Engineer: What surface of the target, the bacterial transcription elongation factor GreA, does this 64-residue minibinder cover?

Analyst: Mostly a patch of strands and loops in the C-terminal half, where greasy side chains lie among charged ones. Every structure and binding effect here is a computed prediction, with no laboratory measurement behind it.

Engineer: The target sequence is: MAKEKIILSSQGLKELQEELKYLKEEKRVEIAAKLKEAISYGDLSENAEYQAARDEQAQIELRIDELEVMLKPGNYEIIDTEHASKKQRGDVHIGTKITLKKKSDGESYTYTIVGSQEADILEKKISNESPMGKALMGKKIGTTVKVQAPAGKEEYTIESAK

The starting binder is: MLSFDDQFDAIQKAVEKFRKKNGTKRGRFSKKQKEKFYSEAYKDTGFKSIDEVKAVVNFFIGPQ

A model of the two together, with the target as the first chain:
């Protein structure tokens, strides 16, 4: 089994720690309350809701275990994204906030390149290991990248990289 | 409407809806939650198949 370290930004570490805290302090408690309520009604004839809550509990505990392993000292490395965001504007790397102009519609889209464990569609955090992230890694401001998206070929020009 | 970034926006909304419905605030979906999410997002987003939804997600998040 290969020994792997997780590469994180300082902000990424903070977000994983916040996720762990949320799961342990809020979600775990919420699920336990759901299960207790279901049992207290004595109405387990509709077991689907009870089983769904049990399944969710198992998944929450699994995620907590994953985070606790990832966040153990020695299992991750912090990269210095502050230096890149302040001083180096030419190279896309983990931690870079990029603005892309899509050629087909002329609109601009802003994403942040992160490690695979930090990817988050809602926050527009894309993985450096994804097809989109790989195409952008190492590119300079002003570069046009061509990607084969699921809907077809797209061209993006890097307008900014912080 | 079928541009890739429009597809991304549609999936963002589907993720937000799914998190609200299932009480998840943040974090990665479990295997079971992923299956449920994809079936619901496919219906809500107008994609032709679940595989198309997965392709867009994998394009940004990475292969699963």
């Amino acid at each position: 089994m290969a020994k792997e370290k997780i590469i994180l930004s300082s902000q990424g570490l903070k977000e994983l720690q916040e996720e762990l805290k949320y799961l342990k302090e809020e979600k775990r408690v919420e699920i336990a309350a759901k299960l207790k309520e279901a049992i207290s009604y004595g109405d387990l004839s509709e077991n689907a809701e009870y089983q769904a809550a049990r399944d969710e509990q198992a998944q929450i505990e699994l995620r907590i275990d994953e985070l606790e392993v990832m966040l153990k000292p020695g299992n991750y490395e912090i990269i210095d994204t502050e230096h890149a965001s302040k001083k180096q504007r030419g190279d896309v790397h983990i931690g870079t906030k990029i603005t892309l102009k899509k050629k087909s519609d002329g609109e601009s889209y802003t994403y942040t390149i992160v490690g695979s464990q930090e990817a988050d569609i809602l926050e527009k955090k894309i993985s450096n290991e994804s097809p989109m992230g790989k195409a952008l890694m190492g590119k300079k401001i002003g570069t046009t990248v061509k990607v084969q998206a699921p809907a077809g070929k797209e061209e993006y020009t890097i307008e900014s990289a912080k | 409407m079928l541009s890739f970034d429009d597809q991304f926006d549609a999936i963002q909304k589907a993720v937000e809806k799914f998190r609200k419905k299932n009480g998840t605030k943040r974090g990665r979906f479990s295997k079971k939650q992923k299956e449920k999410f994809y079936s619901e997002a496919y219906k809500d987003t107008g994609f032709k198949s679940i595989d198309e939804v997965k392709a867009v997600v994998n394009f940004f998040i990475g292969p699963q």

How do they meet?

Analyst: The binder's first helix lies along the target's Tyr111, Ile121 and Leu122. In its third helix, Phe59 and Phe60 cover hydrophobic residues and make backbone hydrogen bonds to the target's Ser127, Ser130 and Met132.

Engineer: Each mutant is built on the best design so far, the incumbent, and compared with it. What does Lys25Phe/Ser30Asn do?

Analyst: Predicted binding is about the same, so the starting design stays. Neither loop residue has a steady target contact beforehand, and the mutant's placement is too uncertain to show new ones.

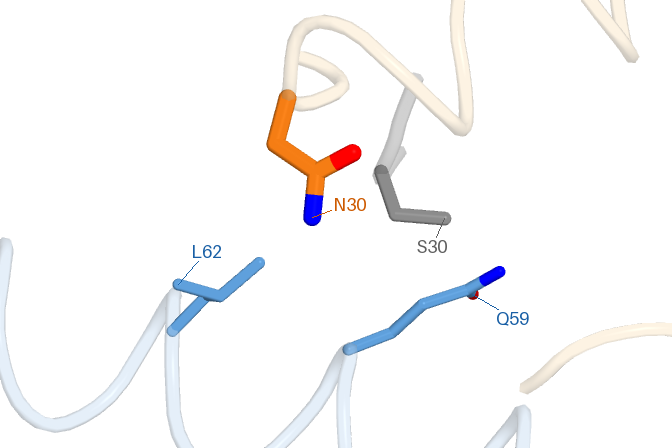
Ser30Asn near the target's Gln59 and Leu62, with the old side chain gray, the new one orange and target residues blue. These views use one predicted model apiece and draw its polar contacts as dashes; the text goes by what most predictions agree on, which may be fewer bonds.

Engineer: And Arg19Met/Val56Ser?

Analyst: No real change is predicted. In the incumbent, Arg19 grazes the target's Leu122 and Val56 rests on its Pro150. The mutant has no reliable pose, but neither side chain seems essential.

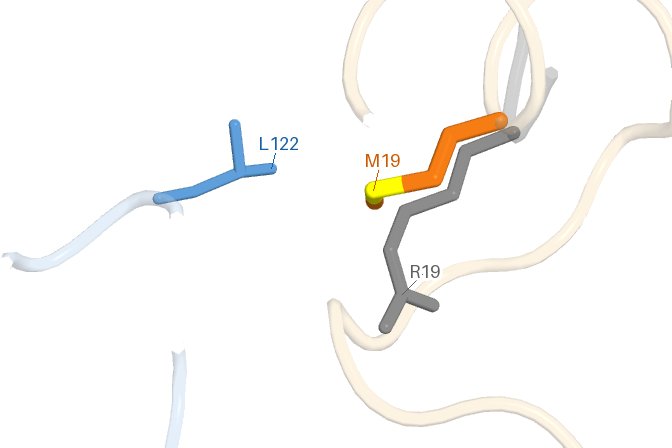
Arg19Met beside the target's Leu122.

Engineer: What about Leu2Tyr/Ala55Leu?

Analyst: Again, predicted binding holds level. Leu2 only brushes the target's Ala151, while Ala55 meets its Pro150. Extra bulk brings no evident benefit, and the new contacts are uncertain.

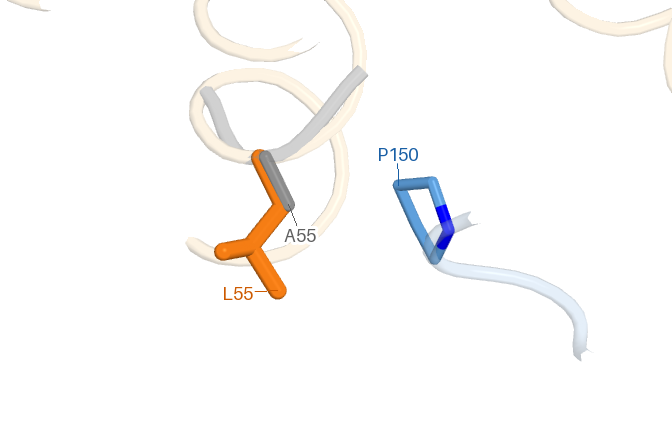
Ala55Leu near the target's Pro150, with the mutant laid onto the incumbent's pose.

Engineer: How does Glu16Ala/Lys32Leu fare?

Analyst: It is predicted to bind about as well, and is set aside. Ala16 settles against the target's Leu122, Leu32 in the second helix reaches its Glu56, and the binder's Arg19 gains a salt bridge to Asp120. These contacts don't explain the tie.

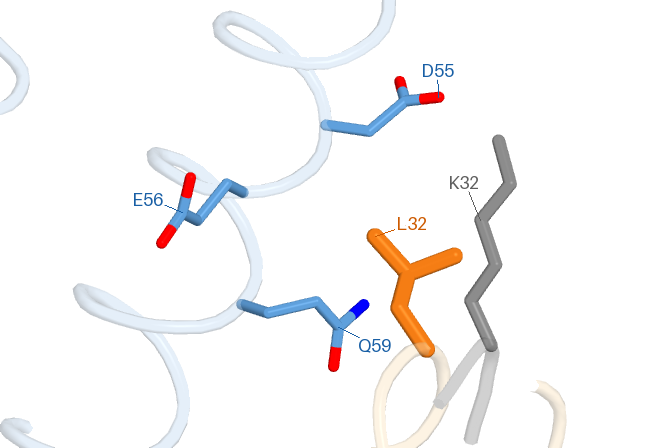
Lys32Leu near the target's Asp55, Glu56 and Gln59.

Engineer: What happens with Ala55Ile/Phe60His, both in the third helix?

Analyst: Predicted binding is weaker. The incumbent's Phe60 lies against the target's Tyr111 and Ile126, and a smaller, more polar histidine may fill that space poorly. That is an inference, since the pose is unreliable and Ala55, beside the target's Pro150, changes too.

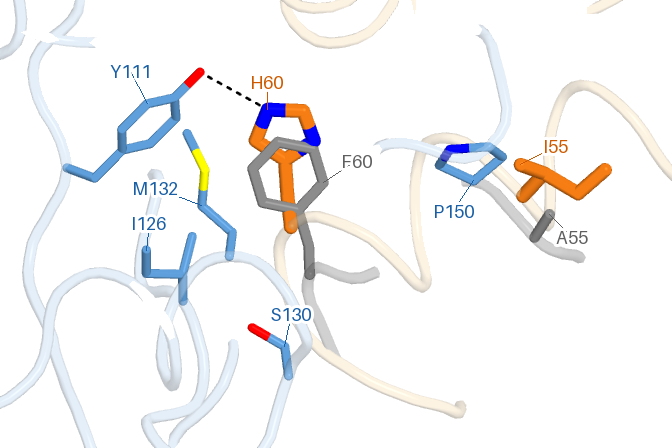
Phe60His and Ala55Ile with the target's Tyr111, Ile126, Ser130, Met132 and Pro150.

Engineer: And Arg28Gln/Phe60Asn?

Analyst: This is a predicted loss. The incumbent's loop residue Arg28 hydrogen-bonds to the target's Gln117 but sits near the like-charged Arg63, so replacing it could cut either way. Losing the Phe60 ring seems the likelier cost, though no dependable pose confirms it.

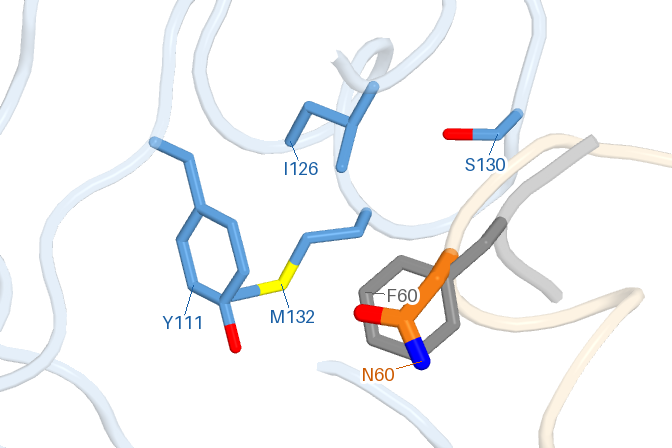
Phe60Asn among the target's Tyr111, Ile126, Ser130 and Met132.

Engineer: What of Leu2Trp/Phe60Tyr?

Analyst: Predicted binding is essentially unchanged, so the incumbent stands. Trp2 finds no steady partner. Tyr60 keeps phenylalanine's ring contacts and backbone hydrogen bonds and also touches the target's Met132, suggesting that the site accepts a six-membered aromatic ring with or without a hydroxyl.

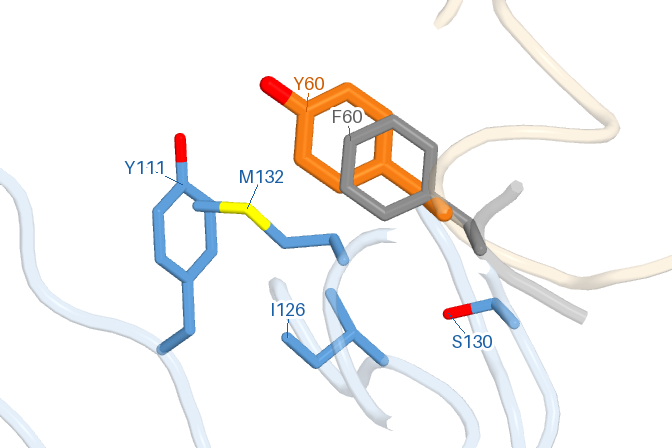
Phe60Tyr among the target's Tyr111, Ile126, Ser130 and Met132.

Engineer: How about Phe4Trp/Gln7Phe/Arg19His/Phe60Arg?

Analyst: It is predicted to bind more weakly. Of the old residues, Gln7 and Arg19 hardly meet the target, whereas Phe4 covers its Ala149 and Pro150. A charge in Phe60's hydrophobic site is a plausible cause, but four swaps and an uncertain pose leave that open.

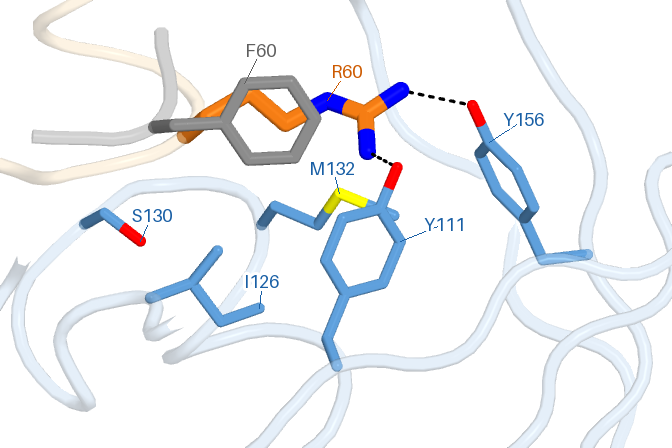
Phe60Arg with the target's Tyr111, Ile126, Ser130, Met132 and Tyr156.

Engineer: What does Asp5Glu/Ser30Leu give?

Analyst: A predicted gain, making it the incumbent. In the first helix, Glu5 keeps aspartate's salt bridge to the target's Lys102, now also lies along that lysine, and hydrogen-bonds to Tyr156 instead of Tyr111. Leu30 reaches the target's Ile60 and Arg63, where serine had no steady contact. Either longer reach or added greasy surface could be responsible.

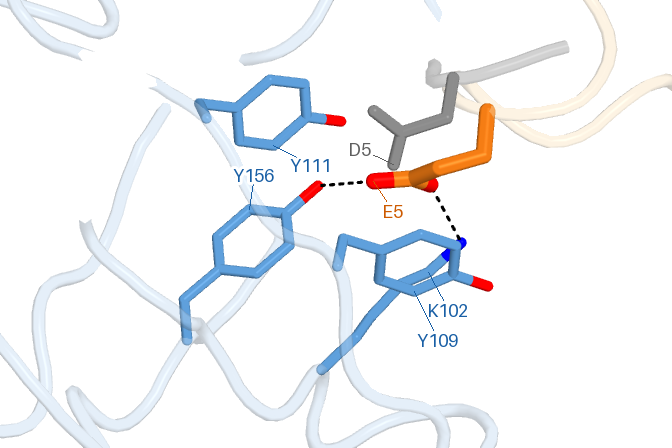
Asp5Glu with the target's Lys102, Tyr109, Tyr111 and Tyr156.

Engineer: And Glu5Met/Gln12Val/Val15Met/Phe59Gln?

Analyst: Predicted binding barely moves, and the incumbent stays. Met5 trades the salt bridge for contact with the target's Tyr111 and Met132. Val12 gives up glutamine's hydrogen bonds to the target backbone, while Met15 adds contact with Ile121. The binder's Gln59 keeps its backbone bonds but loses most of the ring's hydrophobic contacts. Gains may offset losses.

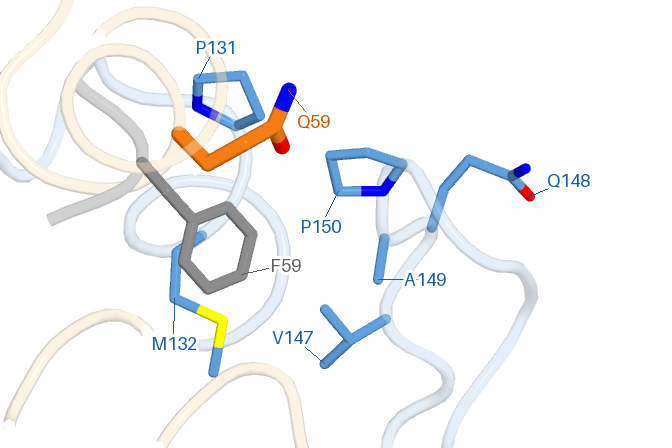
Phe59Gln with the target's Pro131, Met132, Val147, Gln148, Ala149 and Pro150.

Engineer: What about Arg26Tyr/Asn58Tyr?

Analyst: This mutant is predicted to bind more tightly and takes over. In the loop, Tyr26 moves from arginine's partner, the target's Glu15, to its Glu19 and Tyr22. In the third helix, Tyr58 leans on the target's Pro131, which asparagine only skimmed. Aromatic rings suit both proline and tyrosine neighbours, so either swap may help. The binder's Arg28 also leaves the like-charged Arg63.

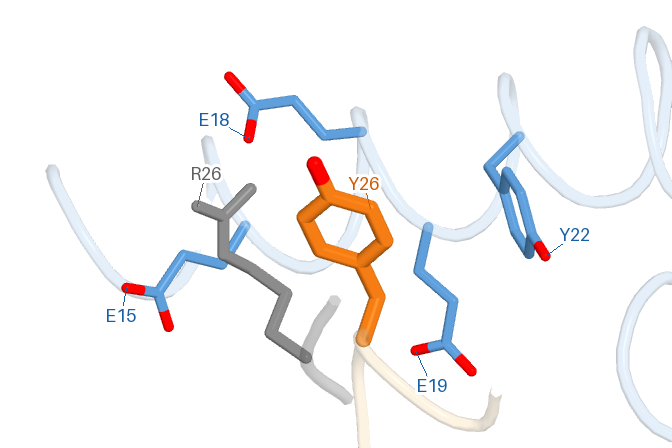
Arg26Tyr near the target's Glu15, Glu18, Glu19 and Tyr22.

Engineer: How does Glu5Leu/Arg28Asn compare?

Analyst: It is predicted to diminish binding. Leu5 still meets the target's tyrosines but loses the Lys102 salt bridge and Tyr156 hydrogen bond. Asn28 loses arginine's hydrogen bond to the target's Ser116 backbone. Since the Met5 mutant also lacks that bridge without a predicted loss, the missing charge may not be the whole explanation.

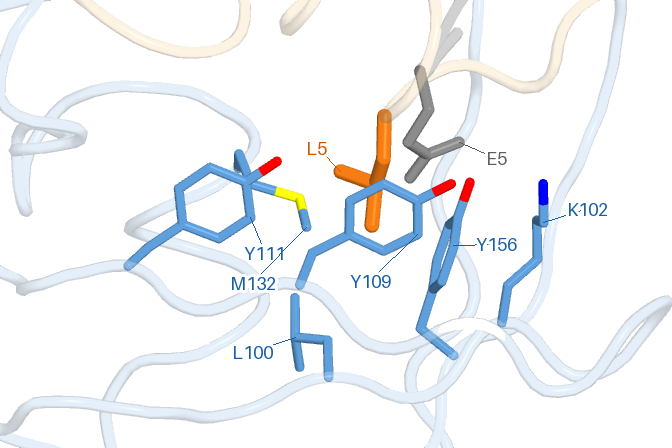
Glu5Leu with the target's Leu100, Lys102, Tyr109, Tyr111, Met132 and Tyr156.

Engineer: And Phe4Ile/Glu16Lys/Lys31Pro/Lys32Leu?

Analyst: Predicted binding is stronger, and all four swaps carry forward. Ile4 keeps only the target's Pro150 of phenylalanine's three partners, and Lys16, like glutamate, just grazes Leu122. In the second helix, Pro31 closes on the target's Gln59, and Leu32 trades a salt bridge with Asp55 for a backbone hydrogen bond to that glutamine. Proline may steady the helix's start, but these mixed contacts don't settle the cause.

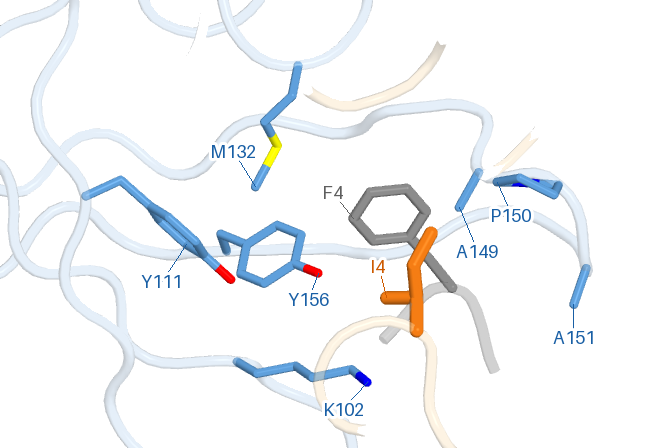
Phe4Ile with the target's Lys102, Tyr111, Met132, Ala149, Pro150, Ala151 and Tyr156.

Engineer: What does Ala55Met/Tyr58Phe do?

Analyst: Predicted binding stays much the same, so neither swap is kept. Met55 still meets the target's Pro150, and Phe58 its Pro131. The tyrosine hydroxyl appears dispensable.

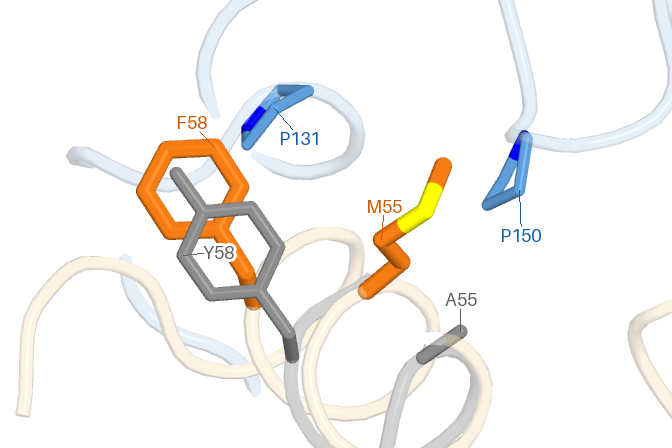
Tyr58Phe and Ala55Met beside the target's Pro131 and Pro150.

Engineer: And Leu30Val/Val56Asp?

Analyst: The predicted loss is large. The shorter Val30 loses the target's Ile60 and scarcely reaches Arg63, and the binder's Leu32 loses its backbone hydrogen bond. Asp56 skims the target's Pro150 as valine does, but brings a charge with no partner and favors helices less. Either swap could contribute.

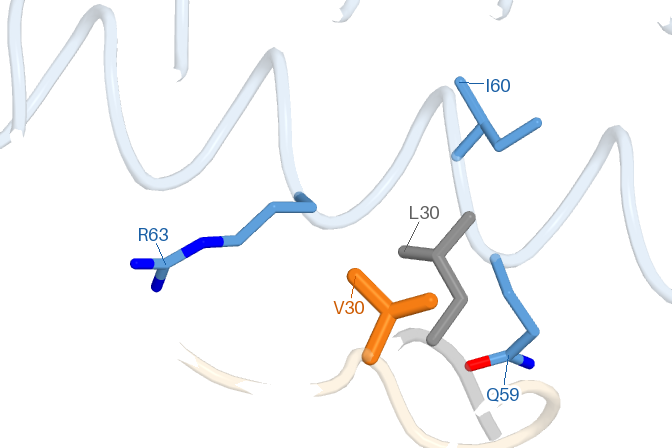
Leu30Val near the target's Gln59, Ile60 and Arg63.

Engineer: What about Phe8Glu/Leu30Phe?

Analyst: The pair is predicted to boost binding and becomes the incumbent. In the first helix, Phe8 simply rests against the target's Ile121 and Lys124. Glu8 keeps the Ile121 contact, forms a salt bridge with Lys124 and hydrogen-bonds to Tyr111. Phe30 has no steady contact, which points to Glu8 without isolating it, and suggests that leucine's contacts are dispensable.

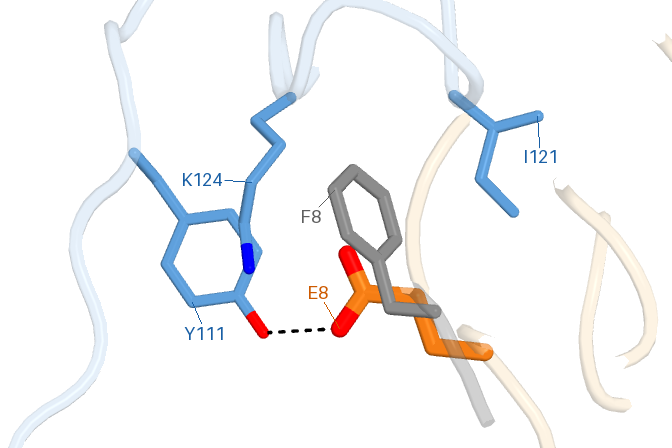
Phe8Glu with the target's Tyr111, Ile121 and Lys124.

Engineer: How does Leu2Phe/Glu8Asp/Val56Met/Tyr58Met fare?

Analyst: Predicted binding is much weaker. Asp8 keeps the bridge to the target's Lys124 but, one carbon shorter, loses Tyr111 and Ile121. Met58 only brushes the target's Pro131, while Phe2 and Met56 keep their predecessors' contacts. Lost reach at position 8 and the missing ring at 58 are both plausible costs.

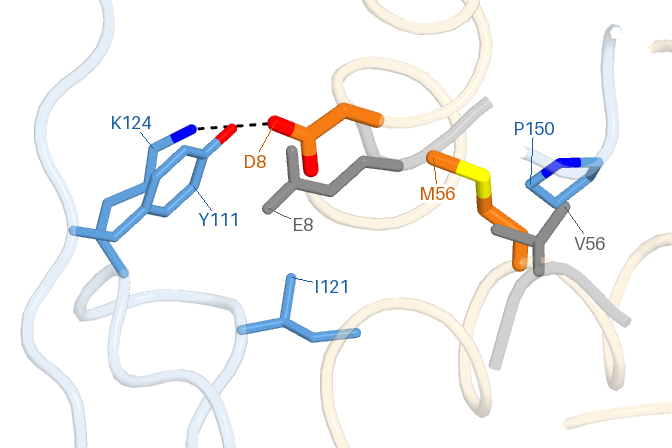
Glu8Asp and Val56Met with the target's Tyr111, Ile121, Lys124 and Pro150.

Engineer: And Leu2Trp/Glu8Val/Val15Tyr/Pro31His?

Analyst: It is predicted to bind more weakly. Val8 retains the target's Ile121 but loses both polar links. Trp2 and Tyr15 find no new partners, while His31 gains hydrogen bonds to the target's Glu19 and Arg63. Those apparently fail to compensate, though the four swaps can't be separated.

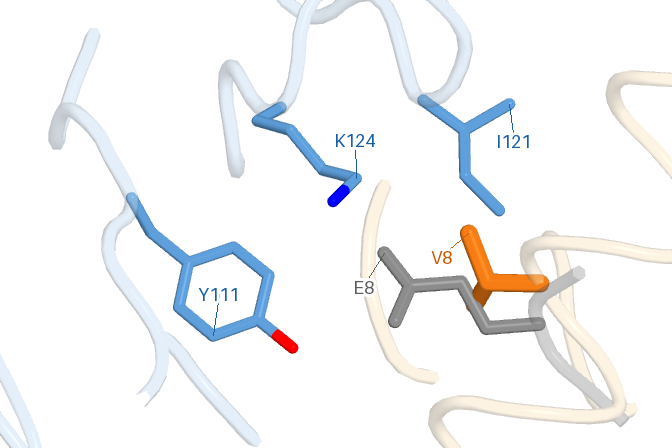
Glu8Val with the target's Tyr111, Ile121 and Lys124.

Engineer: Which design comes out best overall?

Analyst: The incumbent, which is predicted to bind far more tightly than the start, with a confidently modelled interface. It carries Phe4Ile/Asp5Glu/Phe8Glu/Glu16Lys/Arg26Tyr/Ser30Phe/Lys31Pro/Lys32Leu/Asn58Tyr.

Its sequence is: MLSIEDQEDAIQKAVKKFRKKNGTKYGRFFPLQKEKFYSEAYKDTGFKSIDEVKAVVYFFIGPQ

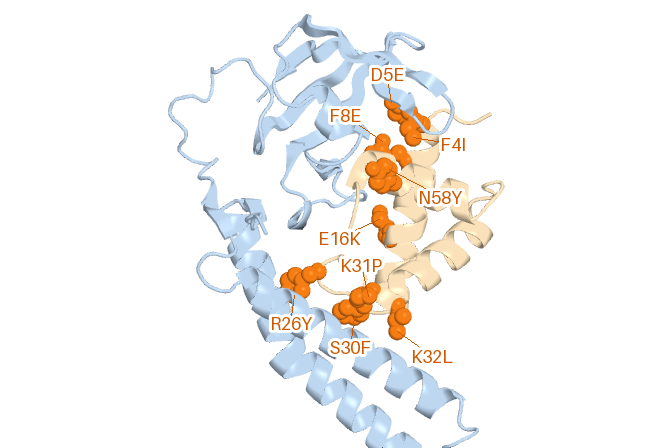
The whole final complex, with the target pale blue, the binder pale orange and side chains that differ from the start as orange spheres.

Engineer: So what does this target want from a binder?

Analyst: The predictions favor phenylalanine or tyrosine at binder position 60, against the target's Tyr111 and Ile126, with backbone hydrogen bonds from positions 59 and 60. Phe59 covers a broad hydrophobic patch, although one mutant tolerates glutamine there.

Along the first helix, they favor glutamate at 8, long enough to reach the target's Tyr111 and Lys124, and less clearly at 5, facing Lys102 and Tyr156. The binder's Ile11 and Val15 cover the target's Ile121 and Leu122. Aromatic rings appear to suit position 26, by the target's Tyr22, and position 58, over its Pro131.

They disfavor mutants with histidine, asparagine or arginine at 60, aspartate or valine at 8, or valine at 30 paired with aspartate at 56. Extra bulk at 2 or 55 shows no predicted benefit. Because every mutant combines swaps, each preference remains an inference.